The target is an Hpt domain-containing protein from Lachnospiraceae, and the sequence used may represent only one domain of it.

Target sequence: MDFLEAMQKIVPDVNRTLCRFSGNQKLWERFVKKFGDDPSYSDLGKAVEENDEEGIERMAHTLKGVAANMGFDPLSEACAKLVSAVRSKKTEEYAEDWTVIQEQHGKIMDVIKDL

The binding site is a largely helical surface that mixes hydrophobic and charged side chains. The binder is a 115-residue nanobody, numbered sequentially along its chain.

Starting nanobody: EVQLVESGGGLVQAGESLRLSCAASGSTIKDRLMGWYRQPPGKQREGVAAILGPSLTWYAESVKGRFAISKANAKNTVYLQMNSLRPEDTAVYYCKVNINDVDYWGQGTQVTVSS

Backbone model:
């Protein structure tokens, strides 16, 4: 599958994202292929499992930034919701917000595993 | 106002090292896509290295294994460690950050490597 064809499935605005990488598709592709190796997602999962509120906020905020820059807007928005919940002490929302993050992350990983 | 200030350039002999710094003000760089670019004499500006999030890095093939990009979020600063410098590394080096789809560039710092 062509890289840009794959990105059309998980990046709402491919052109805007490519411009963020200064038109350097190889740079963007390298980061996308390494996205599964970035520890932000797994560290967030550990923080949720341990009920580490400081860890949840830190890791969700980091994953939000990584996802946004990669063009994975649905994942970034899901992370933003969890960050907001932690900052507002809405502990009842954490599990649901984490579930949405897992769903969005899974959709991305399903696409990029075949690159 | 977002500003980037590069420092650490100079004249060195082949085989020596330099460490470039890019201090940002007016916005945090923590989760932003940061890059180093260079413009060799008489040539177009080219990408050298990029960093996103805690672990995603990229290097141009010509510098891979010799240069290392890093950041200190507490200092709002990105670094480029340049080892085993060669005369062909001679260029003006620029840092760039993309914030909300706007590129901000530093003024540049000259690196000159004598044979």
């Amino acid at each position: 599958m062509d890289f840009l064809e794959a990105m059309q499935k998980i990046v709402p605005d491919v052109n805007r994202t490519l411009c963020r990488f200064s038109g350097n598709q190889k740079l963007w592709e390298r980061f996308v292929k390494k996205f599964g190796d970035d520890p932000s997602y797994s560290d967030l999962g550990k923080a949720v499992e341990e009920n580490d509120e400081e860890g949840i906020e830190r890791m969700a905020h980091t994953l939000k930034g990584v996802a946004a820059n990669m063009g994975f807007d649905p994942l970034s928005e899901a992370c933003a919701k969890l960050v907001s919940a932690v900052r507002s002490k809405k502990t009842e929302e954490y599990a649901e917000d984490w579930t949405v993050i897992q769903e969005q992350h899974g959709k991305i990983m399903d696409v990029i595993k075949d690159l | 106002e977002v500003q980037l200030v590069e420092s650490g350039g100079g004249l060195v002999q082949a085989g020596e090292s330099l460490r470039l710094s890019c201090a940002a003000s007016g916005s945090t760089i923590k989760d932003r896509l940061m890059g180093w670019y260079r413009q060799p004499p008489g040539k177009q500006r080219e990408g050298v290295a990029a960093i996103l999030g805690p672990s995603l890095t990229w290097y141009a093939e010509s510098v891979k294994g010799r240069f290392a990009i890093s950041k200190a979020n507490a200092k709002n600063t990105v670094y480029l460690q340049m080892n085993s410098l060669r005369p062909e590394d001679t260029a003006v080096y620029y840092c760039k950050v993309n914030i909300n789809d706007v590129d901000y560039w530093g003024q540049g710092t000259q690196v000159t490597v004598s044979s």

At the outset, the nanobody's CDR2 lies across target L27, F31 and M70, CDR1 reaches target F21, H61 and N69, and D101 in CDR3 forms salt bridges with target R16 and R20. Binding was never measured, and every structure and outcome described here comes from prediction.

The first variant, D31N/L52Y, is predicted to be a large regression from the starting design. Binder D31 in CDR1 originally hydrogen bonds to target H61 and, through the backbone, N69, while L52 in CDR2 packs against target F31, N69 and M70. The variant has no reliable bound structure. Tyrosine may be too bulky, but the substitutions cannot be separated.

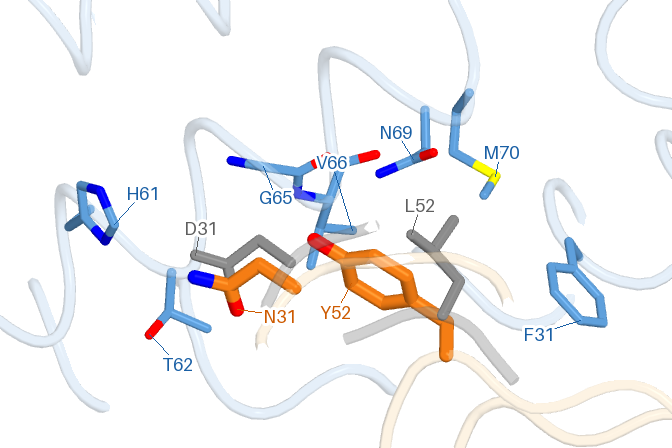
D31N/L52Y near target F31, H61 and N69, with old side chains gray, new ones orange and target residues blue. Throughout, dashed lines are the polar contacts of just the one model drawn; the discussion ignores those that don't recur across predictions.

With L33I in CDR1, the nanobody is likely a poorer binder than the starting design. Isoleucine keeps the contacts with target R20 and F21 and adds N69, while the hydrogen bond to target S22 passes from binder Y37 to D103. These contacts do not explain the decline, although branching near the backbone may fit badly.

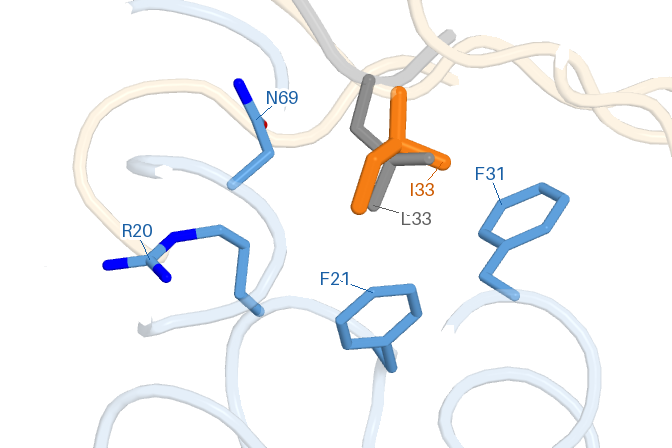
L33I beside target R20, F21 and N69.

The expectation for L52I/S55F, both in CDR2, is stronger binding, and it becomes the best design so far. I52 retains target F31 and N69 and exchanges M70 for F21 and V66. F55 gives up serine's hydrogen bond to target D38 to rest on P39, and binder D103 replaces Y37 at target S22. Better nonpolar packing is a plausible cause, though neither substitution can be credited alone.

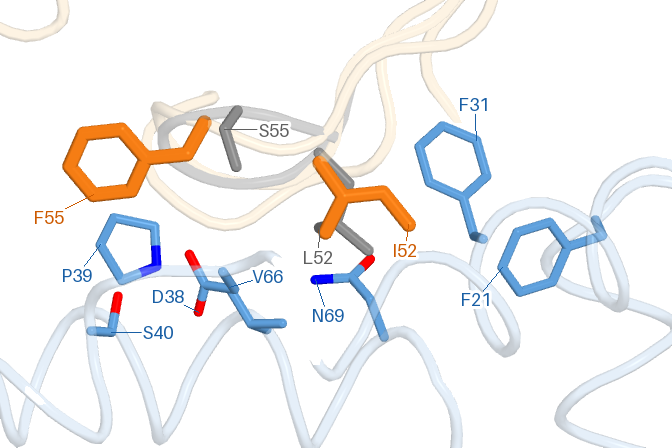
L52I/S55F with target F21, F31, P39 and V66.

The L33A/L56F variant shows much poorer predicted binding, with no dependable placement on the target. In the best design so far, binder L33 covers target F21, and L56 in CDR2 lies against target F31, K34 and D38. Alanine may leave a gap, phenylalanine may crowd its neighbours, or both.

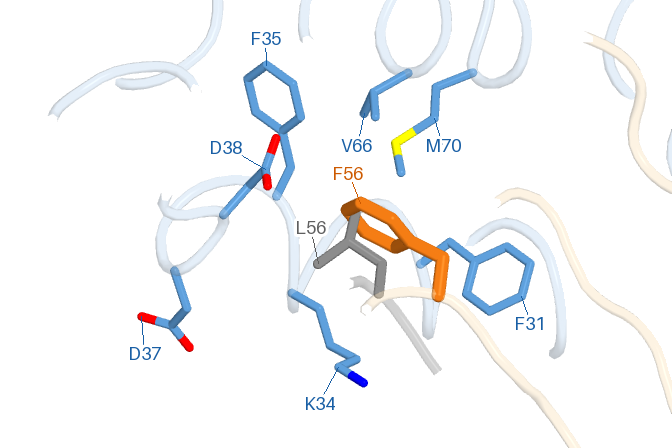
L56F near target F31, K34 and D38.

For D31L/R32K in CDR1, the prediction is essentially no change, so neither is kept. Leucine preserves the backbone hydrogen bond to target N69 and adds packing against H61, T62 and G65, to no evident benefit. Binder residue 32 only grazes target N69 as either arginine or lysine.

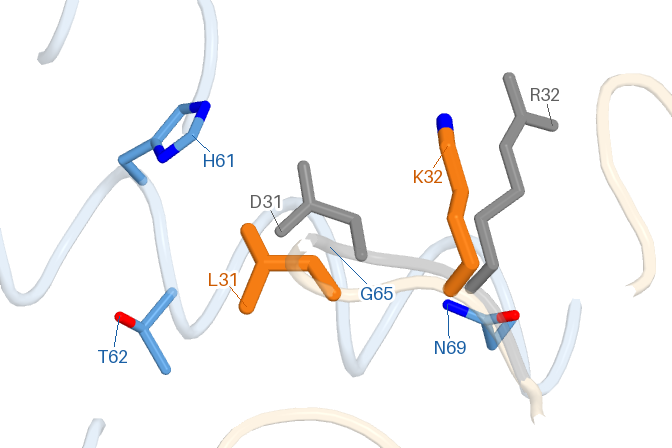
D31L/R32K beside target H61, T62, G65 and N69.

Carrying K30E/R32S in CDR1, the nanobody is likely a better binder, and both substitutions are retained. Binder K30 merely packs against target H61, whereas E30 hydrogen bonds to it. S32 remains as peripheral as arginine was. The new bond may help, as may removing positive charge near a site rich in arginine and lysine.

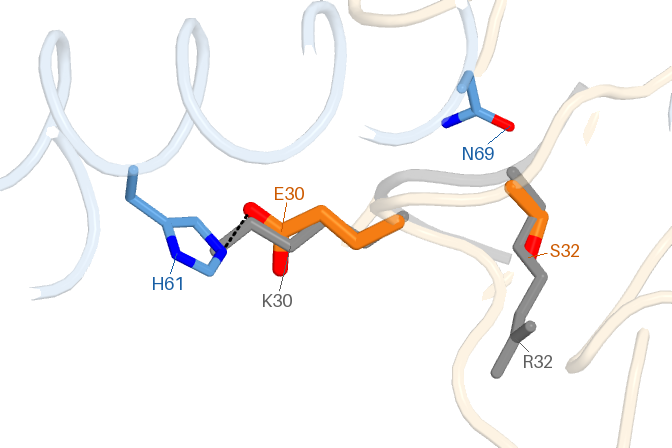
K30E/R32S with target H61 and N69.

I51M/I52W in CDR2 is expected to weaken binding greatly, and no credible complex emerges. Binder I51 scarcely reaches the target, but I52 sits among target F21, F31, V66 and N69. As with tyrosine earlier, a large aromatic at 52 may not fit, though again a second substitution clouds the interpretation.

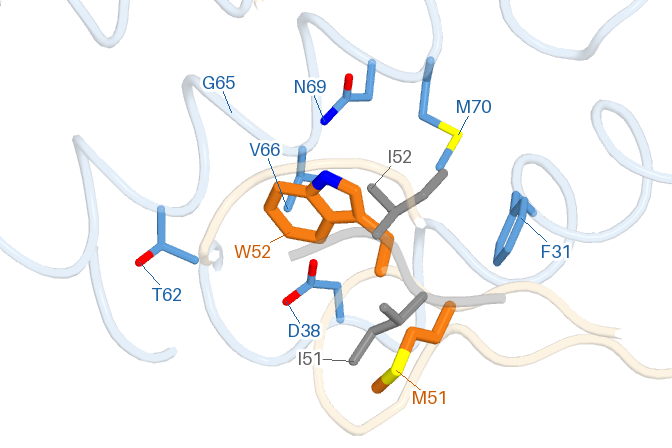
I51M/I52W near target F31, V66 and N69.

The G53V variant shows poorer predicted binding. In place of glycine's glancing contact, valine packs against target V66, and binder A50 and F55 gain contacts. However, binder I52 loses target F21, P54 loses T62 and L56 loses D38, suggesting that the added side chain displaces CDR2.

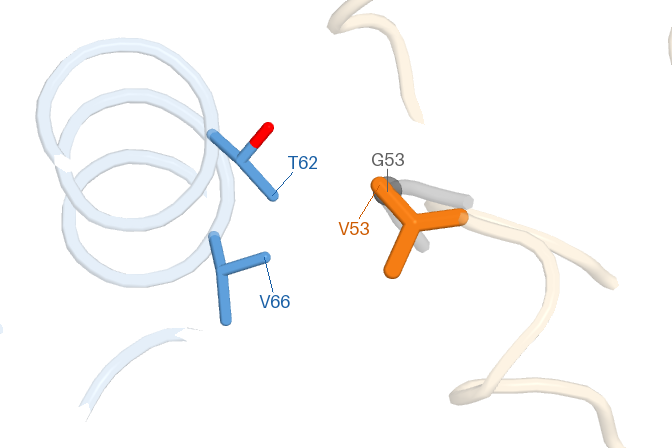
G53V beside target T62 and V66.

D31I/L33V is a predicted regression from the best design so far. Both CDR1 positions keep their backbone hydrogen bonds to target N69. I31 adds target G65, and V33 adds R20 and N69 to leucine's F21 contact. The contacts offer no explanation, but this is the second decline involving a β-branched residue at 33.

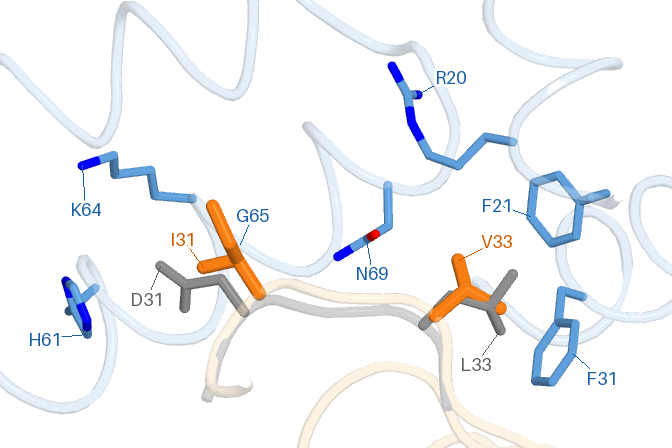
D31I/L33V with target R20, F21, G65 and N69.

With I51L/G53Q, the nanobody is likely a poorer binder. Residue 51 stays marginal, while glutamine reaches target T62 and V66. Despite some new packing nearby, binder P54 again loses target T62, L56 loses D38, and D103 loses its hydrogen bond to S22. Displacement of the loop is again plausible.

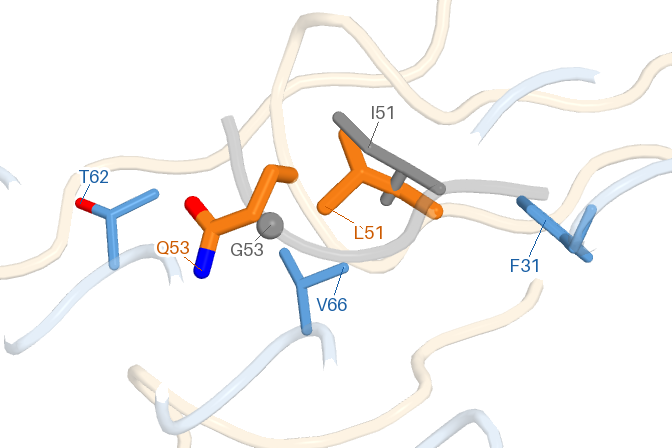
I51L/G53Q near target F31, T62 and V66.

I52T is expected to weaken binding. Threonine keeps target F31 and hydrogen bonds to N69, but gives up F21 and V66, and the backbone bond between binder L33 and target N69 disappears. A small polar side chain appears to be a poor exchange in this mostly nonpolar pocket.

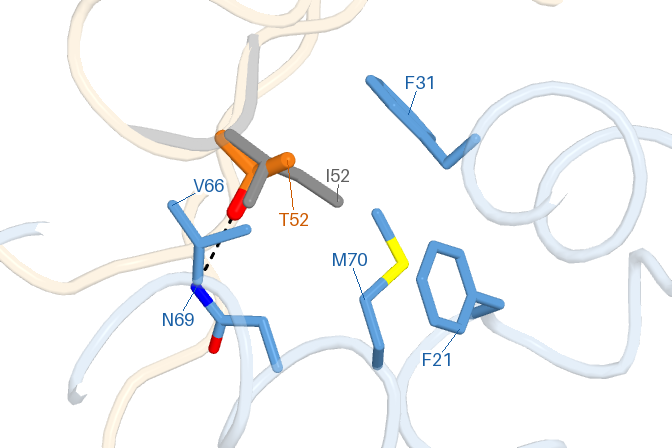
I52T among target F21, F31, V66 and N69.

The G53A variant shows poorer binding in the prediction. Alanine only brushes target D38 and V66. Binder L33 and L56 gain hydrophobic contacts, yet P54 once more leaves target T62. If a single methyl group is costly, the loop probably depends on glycine's small size or backbone freedom.

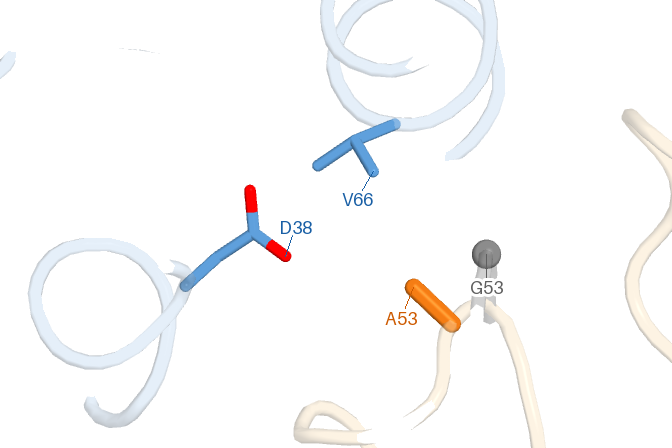
G53A beside target D38 and V66.

For G53T/W58Y in CDR2, the prediction is a regression. T53 hydrogen bonds to target D38, and Y58 keeps tryptophan's packing against target L27, R30 and F31 while hydrogen bonding to R30. Binder I52 nevertheless loses target F21, and P54 loses T62. This resembles the other replacements of glycine, leaving tyrosine's own effect unknown.

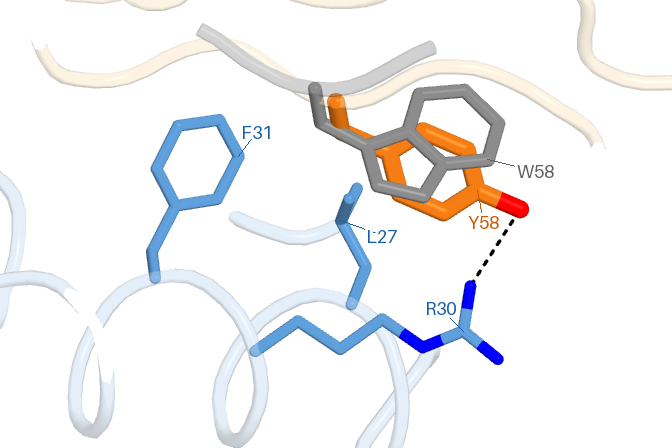
W58Y with target L27, R30 and F31.

With W58D alone, the nanobody is likely a better binder, and this becomes the best design so far. Aspartate still contacts target L27, R30 and F31, and adds salt bridges to R30 and K34. Charge complementarity appears to be worth more here than tryptophan's broad surface.

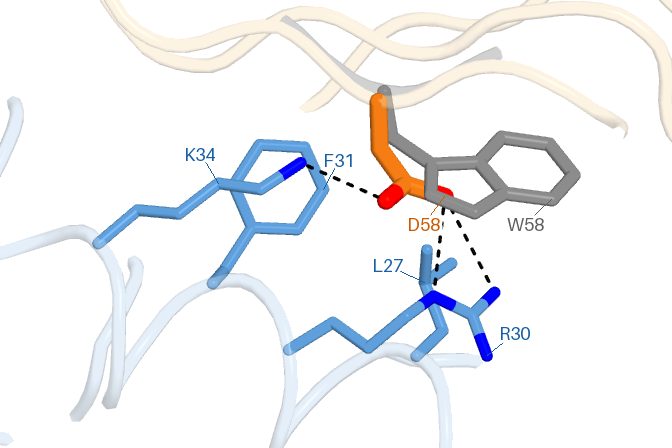
W58D with target L27, R30, F31 and K34.

D103Y in CDR3 is expected to leave binding about the same and is not adopted. Aspartate hydrogen bonds to target S22, whereas tyrosine packs against it and bonds to the backbone of target C19 and S22. The two arrangements seem roughly equivalent.

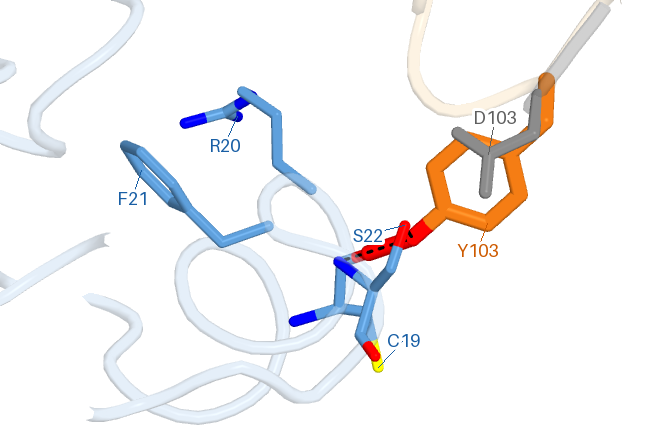
D103Y beside target C19 and S22.

The D31T/T57M variant shows unchanged predicted binding and is also set aside. Threonine in CDR1 adds contact with target G65, while binder positions 31 and 57 keep their backbone hydrogen bonds to target N69 and K34, respectively. Reliance on the backbone may explain their tolerance.

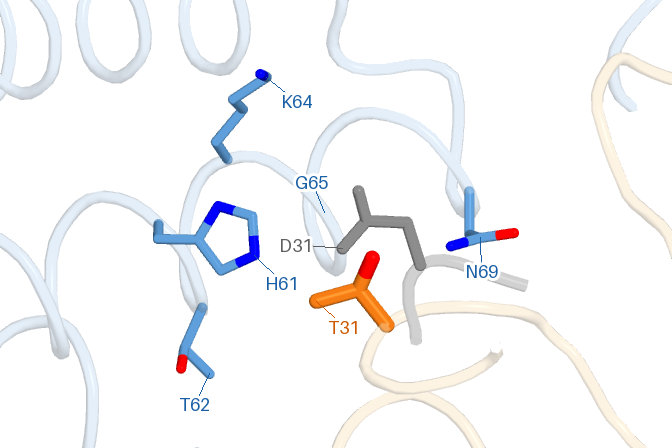
D31T near target G65 and N69.

For I52V, the prediction is no appreciable change, and isoleucine stays. Valine holds target F31, V66 and N69 but loses F21 and M70, both of which isoleucine reaches in the best design so far. Since similarly shaped threonine fared worse, nonpolar character seems more important than reach.

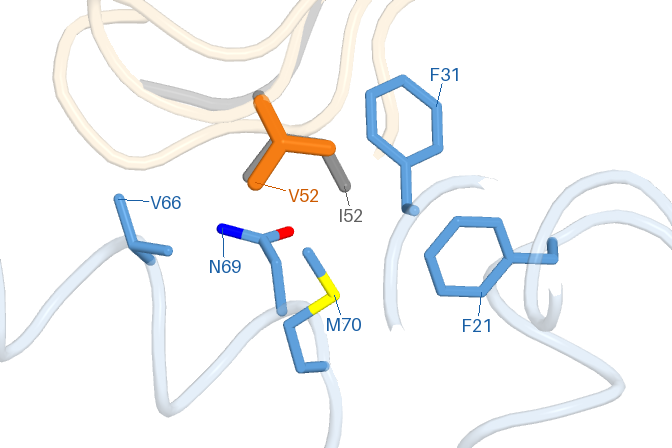
I52V among target F21, F31, V66 and M70.

With I52L/D58V, the nanobody is likely a poorer binder. Leucine loses target F21 and V66, and binder L33 loses its backbone bond to target N69. Valine packs against target R30, F31 and K34 but cannot form salt bridges. Either substitution could contribute.

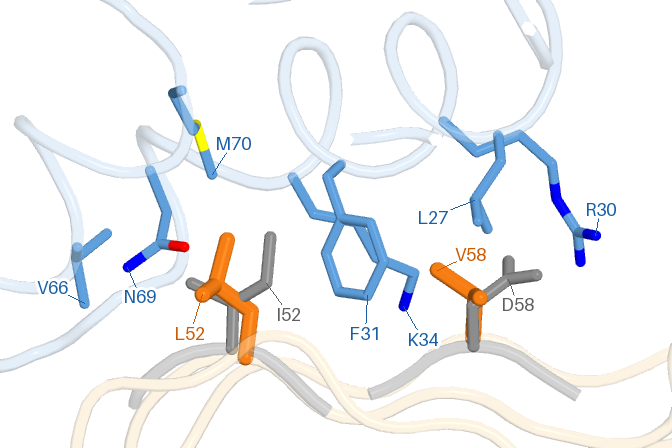
I52L/D58V with target R30, F31, K34 and V66.

I52L/D58W, which restores both starting residues, is expected to weaken binding greatly. Leucine again misses target F21 and V66, and tryptophan packs against target L27, R30 and F31 without salt bridges. The preceding variant differs only at 58, so alongside L52, tryptophan appears less suitable there than valine.

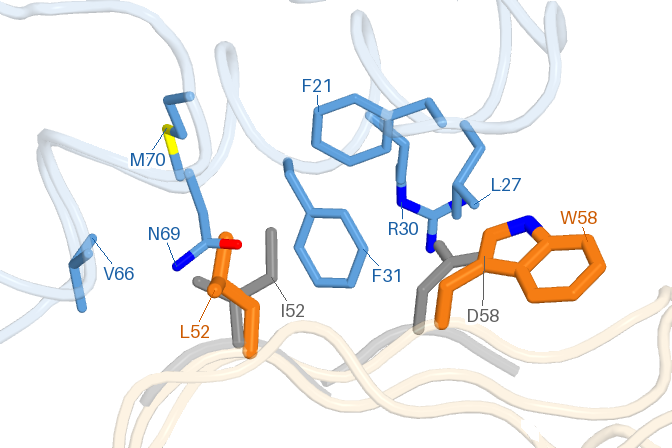
I52L/D58W with target F21, L27, R30, F31 and V66.

The best design overall therefore carries K30E/R32S/L52I/S55F/W58D. It is predicted to bind far better than the starting nanobody, and its interface is modelled with confidence.

Final nanobody: EVQLVESGGGLVQAGESLRLSCAASGSTIEDSLMGWYRQPPGKQREGVAAIIGPFLTDYAESVKGRFAISKANAKNTVYLQMNSLRPEDTAVYYCKVNINDVDYWGQGTQVTVSS

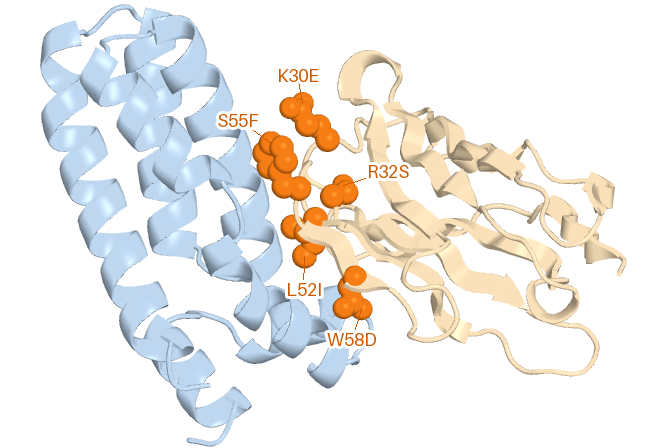
The final complex, with the target pale blue, the binder pale orange and side chains that differ from the start as orange spheres.

For this target, the predictions favor a compact hydrophobic centre bordered by acidic residues. Binder position 52 suits isoleucine or valine against target F31 and V66, with leucines retained at 33 and 56 and glycine at 53, which appears to keep P54 against target T62. Aspartate at 58, facing target R30 and K34, is the best-supported single substitution. Binder F55 on target P39 and E30 near target H61 belong to favorable pairs, so their individual value is uncertain. Binder D101 and K96 maintain polar contacts with target R16, R20 and S22 but were never varied, while positions 31, 57 and 103 tolerate some change.

The predictions argue against any of the tested replacements for G53, threonine at 52 and tryptophan at 58. With less certainty, they also disfavor large aromatics at 52 or 56 and smaller or β-branched residues at 33. Added contacts alone are a poor guide, since several variants gain them with no predicted benefit.